A phenylalanine on a helix of GspF stood out at this site, with acidic residues and two methionines for company. Our target was the general secretion pathway protein GspF from Acidiferrobacter, and the binder was a 94-residue minibinder.

The target sequence: MHTPVNQEEFLDLLDQAIFETRDMLSMIESEGEDFELGENAGVFEVLERMLVALHTEICAGHHAFGGSALAYTDLLARFRSRIPFADVLEMLNTVQKDGFA

The starting design: MTLEEYKKKVDEFFEKIKEILENSPDKHTFLINALYQRYKIKKQLKKLFEDEPEKKDQVKYMRSFLNDMVRDLGDGGDNLDYFADKFRELLDEL

Folding the sequences together gives this model.
């Protein structure tokens, strides 16, 4: 996984996070009841909304990089072990907090 | 995706399953992570051969083989290397 060094690369990694979140929702929908995963669907539904909202704000020029953690920070901390792509979310949050190099 | 690119994804998949097996503190954590990886690799396999109906039965068998693997590992099995070697053999037959 490549550390984003500008907005374009950040958006590419964010697109990956959105794709992974949607794949997870699809997996839960198709297999969730057989493995009792349906209780986790709400976490990924909230996550998807937060990630899409972030993408929209960045594309609109309304997002400031650096200083503040992303909106999903508490959700990530609480559910990390159950998010298969948590490392992507952590990378985005680290870059957001530190700003671009 | 080419077959060669998929074979690389298969190697990454089995390395990821090994990491999940070693690092999951309980069965539920193992399952949600392993099932996600399985979902992705199964979907990629189906898409790779979607235009080759003569291979449909072997692709179905291979997708079912991955289901058997995750169930066995979730029940405490230690045969990951066997599953990986056999899946690669099946893939080479396609």

Every structure and binding outcome here came from computation, and none from measurement. At the start, the binder met the target through its second helix, from H28 to K43. Each variant was built on the running best and compared with it.

## Variant 1: Y36H

Y36H ranked far worse than the start. The binder's tyrosine had hydrogen-bonded to the side chain and backbone of target E20 while resting against D23, M24, P84 and F85. With histidine, no reliable binding pose emerged. The smaller ring probably could not span those partners.

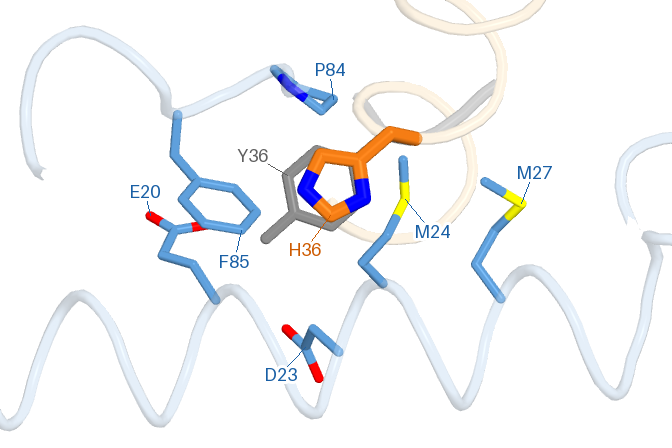
Y36H is laid onto the earlier pose near target E20, M24, P84 and F85, with the old side chain gray, the new one orange and target residues blue. Only one of the repeated predictions is pictured each time, with dashes for its possible hydrogen bonds; the text follows the consensus of the predictions, so the two can differ.

## Variant 2: L35Y+Y36A

L35Y+Y36A was predicted to destabilize the complex greatly. Binder L35 had lain against target M27 and F35, and alanine removed the neighboring ring at 36. The variant could not be placed with confidence, leaving each mutation's share unclear.

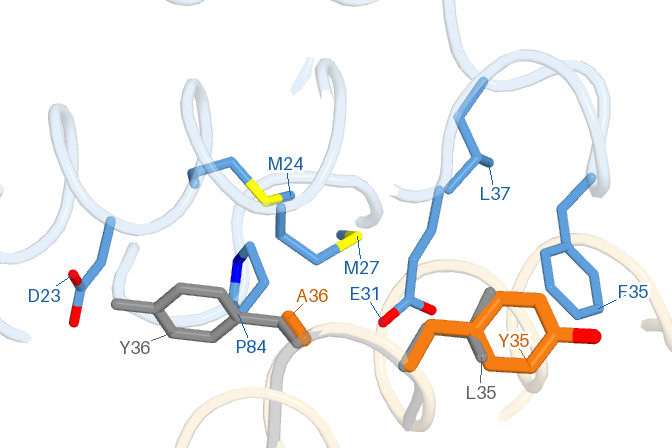
L35Y+Y36A is overlaid on the earlier pose, beside target M24, M27, F35 and P84.

## Variant 3: T29I

T29I ranked better and became the running best. Both side chains touched target S81, and binder H28 lost its packing against target R82. The contacts did not explain the gain, though isoleucine may suit the helix better than threonine.

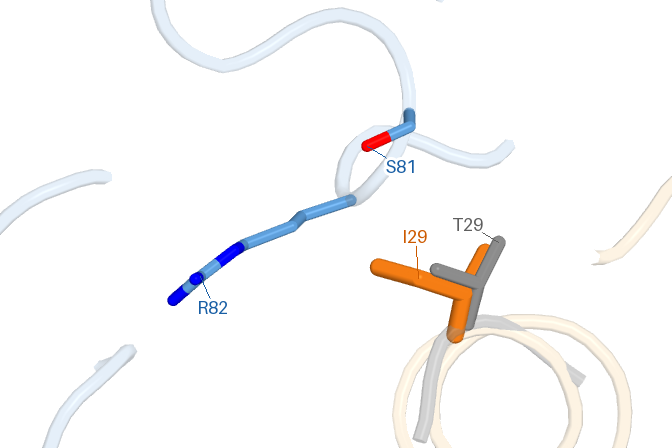
T29I is shown beside target S81 and R82.

## Variant 4: Y36R+R71K

By the score, Y36R+R71K was far inferior. The binder's tyrosine had linked target E20 with a nonpolar patch, while R71, on its third helix, had leaned on target F35. No dependable pose remained. Flexible arginine was plausibly a poor substitute for the ring, though it was not tested alone.

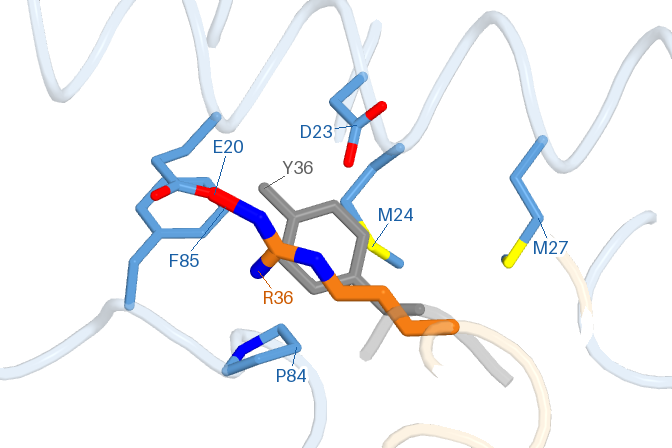
Y36R appears among target E20, M24, P84 and F85.

## Variant 5: L35F+R71A

L35F+R71A ranked worse. The new phenylalanine kept target M27 but traded F35 for L37, and alanine made no lasting contact. Both positions thus let go of target F35, which may have outweighed gains elsewhere, including a salt bridge from binder K42 to target E31.

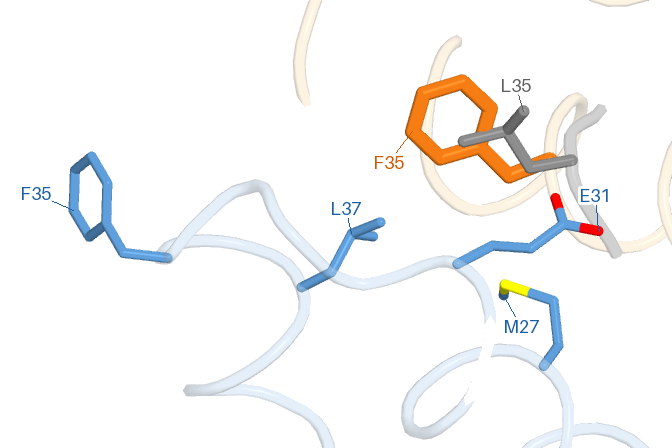
L35F is drawn with target M27, F35 and L37.

## Variant 6: H28M+Y39N

H28M+Y39N was predicted to stabilize the complex, and both mutations joined T29I in the running best. Histidine had only grazed the target, whereas methionine settled against its L37 and R82. Asparagine gave up the tyrosine's packing on target D23, S26 and M27. Elsewhere, binder I32 gained target F44 and binder Y36 lost target D23. A flexible, nonpolar methionine may suit leucine and the carbon stem of arginine, but neither mutation could take sole credit.

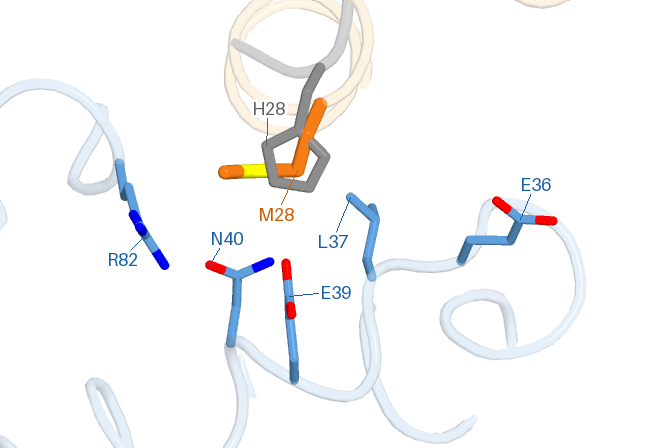
H28M is shown near target L37, N40 and R82.

## Variant 7: I32W+N39E

I32W+N39E ranked far worse than the new running best. Binder I32 had nestled among target M24, N40, F44 and R82, while N39 had only brushed target M27 and E31. With no trustworthy pose, crowding at 32 and charge repulsion at 39 were only possibilities.

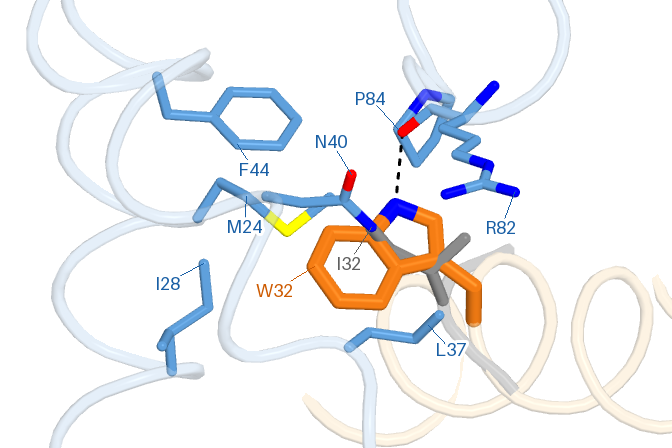
I32W appears with target M24, N40, F44 and R82.

## Variant 8: I32W

On its own, I32W was far inferior by the score. Tryptophan retained the isoleucine's partners and added target M27, I28 and L37, while binder M28 lost target R82. Notice that touching more residues did not help: the bulky ring probably strained the fit.

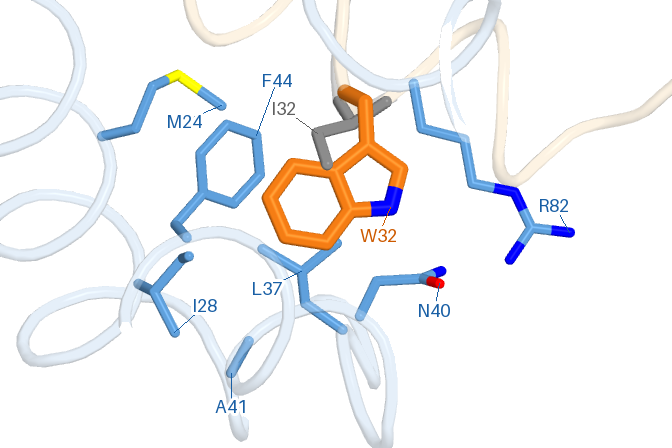
I32W is drawn among target M24, I28, L37 and F44.

## Variant 9: L31H

L31H ranked about the same, so the running best kept leucine. Either side chain lay against target F35, suggesting that this position could tolerate some polarity.

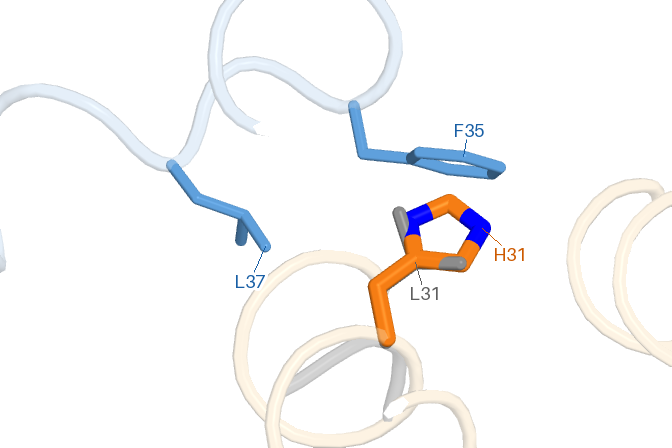
L31H is shown next to target F35 and L37.

## Variant 10: L35N

A large destabilization was predicted for L35N. Asparagine still reached target M27 and F35 and added L37, which binder M28 lost. The likely cost was holding a polar amide against greasy side chains without a hydrogen bond to the target in return.

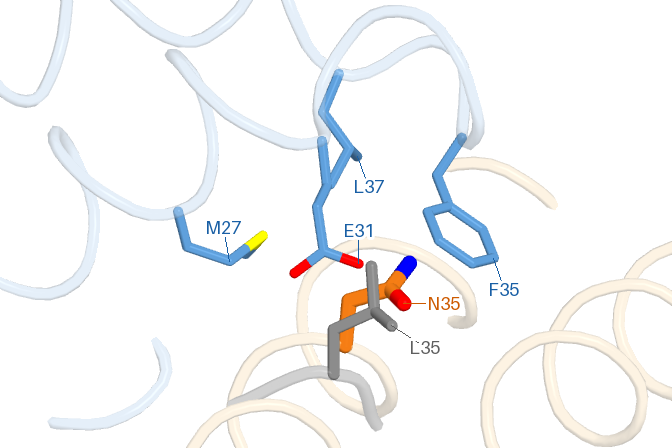
L35N appears beside target M27, F35 and L37.

## Variant 11: L31Y+I32Y

L31Y+I32Y was inferior by the score. Binder Y31 stayed on target F35, while Y32 added target I28 and L37, with a hydrogen bond to the L37 backbone. Binder M28 lost its hold on that leucine. Excess bulk at 32 was a reasonable suspect, though Y31 may have contributed.

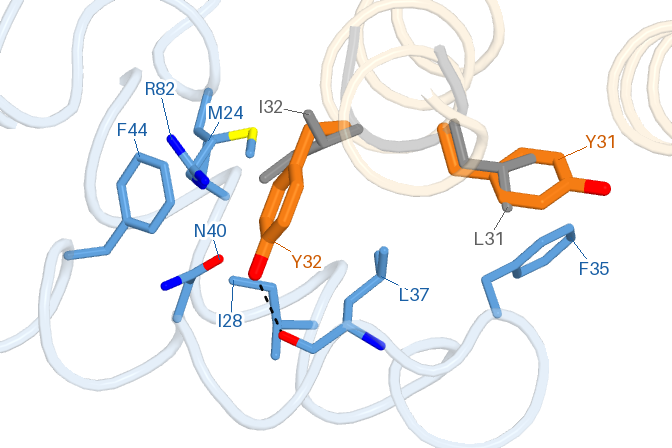
L31Y+I32Y is shown with target M24, I28, F35 and L37.

## Variant 12: I32T+R71L

I32T+R71L ranked far worse. Threonine kept target M24 and hydrogen-bonded to N40 but no longer reached F44 or R82. Leucine preserved the contact with target F35 while losing the salt bridge that R71 made to target D34 in the running best. Either loss could have mattered.

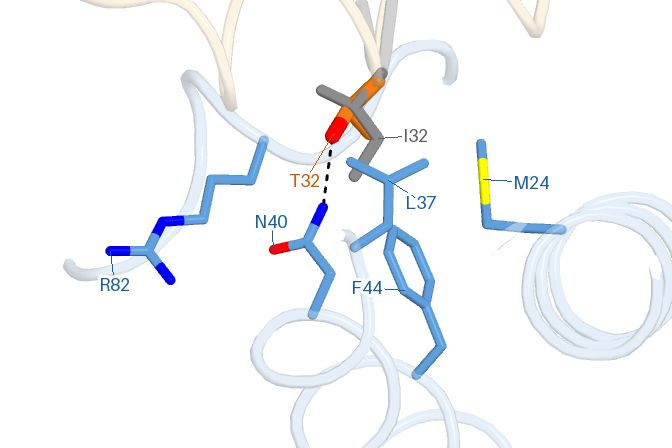
I32T is drawn with target M24, N40, F44 and R82.

## Variant 13: Y36V+R38M

Y36V+R38M was predicted to destabilize the complex severely. Valine could not supply the tyrosine's hydrogen bond to target E20, nor methionine the arginine's salt bridge to target E31. As with every variant that replaced Y36, no convincing pose was found.

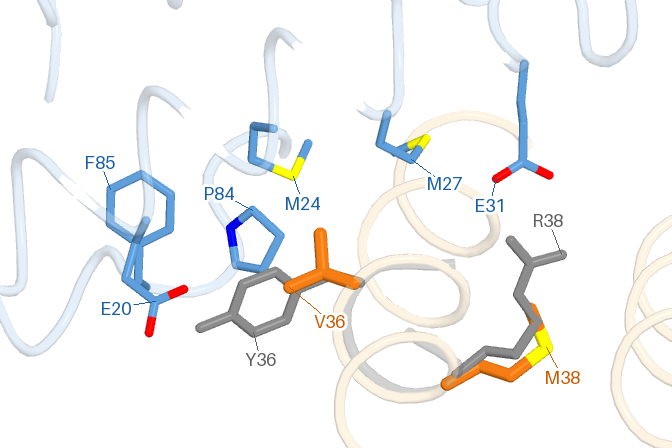
Y36V+R38M is laid onto the earlier pose near target E20, E31, P84 and F85.

## Variant 14: I29T+R38K

The score put I29T+R38K far below the running best. Threonine kept target S81 and hydrogen-bonded to R82, lysine maintained the bridge to target E31, and binder D26 gained one to target R82. These contacts did not account for the drop, although its direction agreed with the earlier preference for I29.

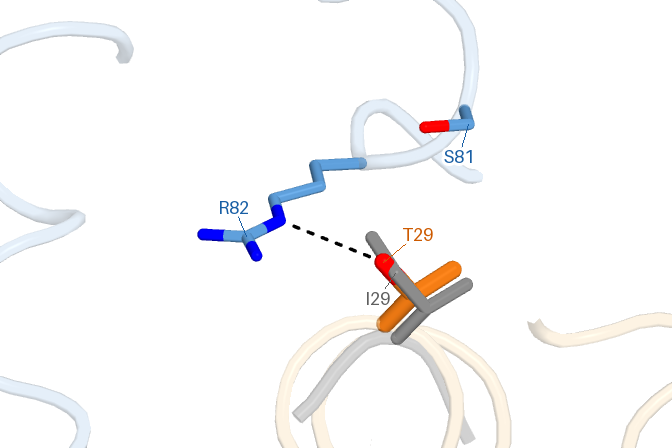
I29T appears beside target S81 and R82.

## Variant 15: I29S

I29S ranked worse. Serine still touched target S81 and added a hydrogen bond to it, but binder I32 lost target F44. Taken with threonine, this suggested that nonpolar bulk at 29 was worth more than an extra polar contact.

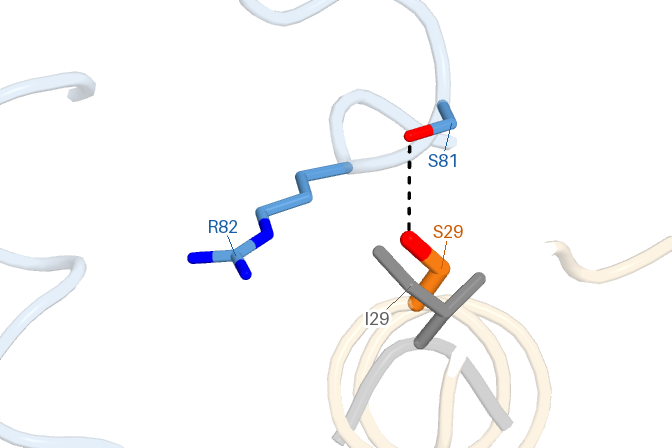
I29S is shown with target S81 and R82.

## Variant 16: N39V

N39V proved far inferior by the score. Valine pressed against target M27, which asparagine had hardly reached, and target L37 passed from binder M28 to L31. That shift, or valine's modest helix propensity, might have contributed, but the contacts left the size of the loss unexplained.

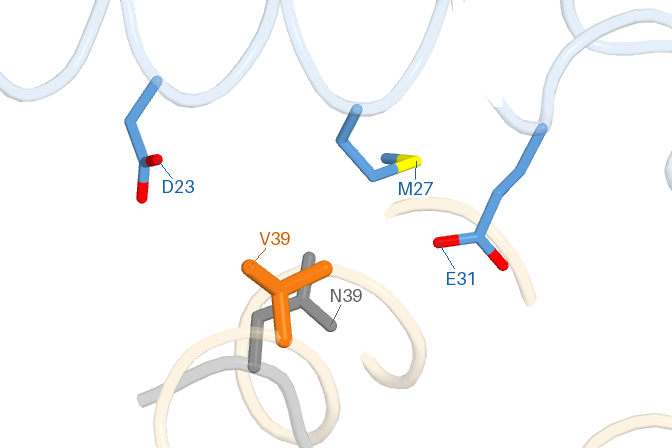
N39V is drawn near target D23, M27 and E31.

## Variant 17: R38Y+R71H

For R38Y+R71H, the prediction was a much less stable complex. The arginines' salt bridges to target E31 and D34 disappeared. Tyrosine found no steady partner, and histidine hydrogen-bonded to E31. Binder positions 31, 35 and 71 also left target F35, so both charge pairing and packing probably suffered.

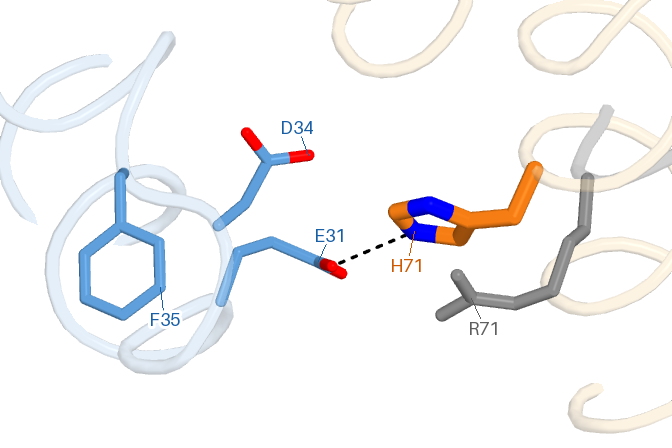
R71H appears with target E31, D34 and F35.

## What the predictions favored

The overall best was variant 6, carrying H28M+T29I+Y39N. It ranked far better than the start, and its interface was predicted with confidence.

The final design: MTLEEYKKKVDEFFEKIKEILENSPDKMIFLINALYQRNKIKKQLKKLFEDEPEKKDQVKYMRSFLNDMVRDLGDGGDNLDYFADKFRELLDEL

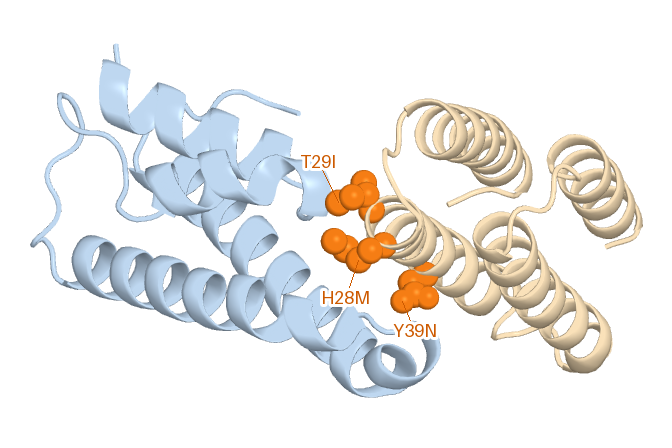
The final complex is shown with the target pale blue, the binder pale orange and the side chains changed by H28M+T29I+Y39N as orange spheres.

So what did this target want? The predictions favored a nonpolar helix face with tyrosine at 36, joining a hydrogen bond to target E20 with packing on M24, P84 and F85. They favored medium-sized aliphatic residues alongside it: I32 among target M24, N40, F44 and R82, L35 on target M27 and F35, and I29 on target S81. Binder M28 and N39 were favored as a pair, while position 31 accepted leucine or histidine.

Around that face, binder N33 hydrogen-bonded to the backbone of target S81, and the positive R38, K40, K43 and R71 paired with target E31, E20, D23 and D34, respectively. The arginines were only changed alongside other mutations, and N33 and those lysines never, so their individual worth remained uncertain.

The predictions disfavored variants that replaced Y36, put large rings at 32 or 35, placed small polar residues at 29, 32 or 35, or put valine at 39. Extra contacts alone were no guarantee of a better rank.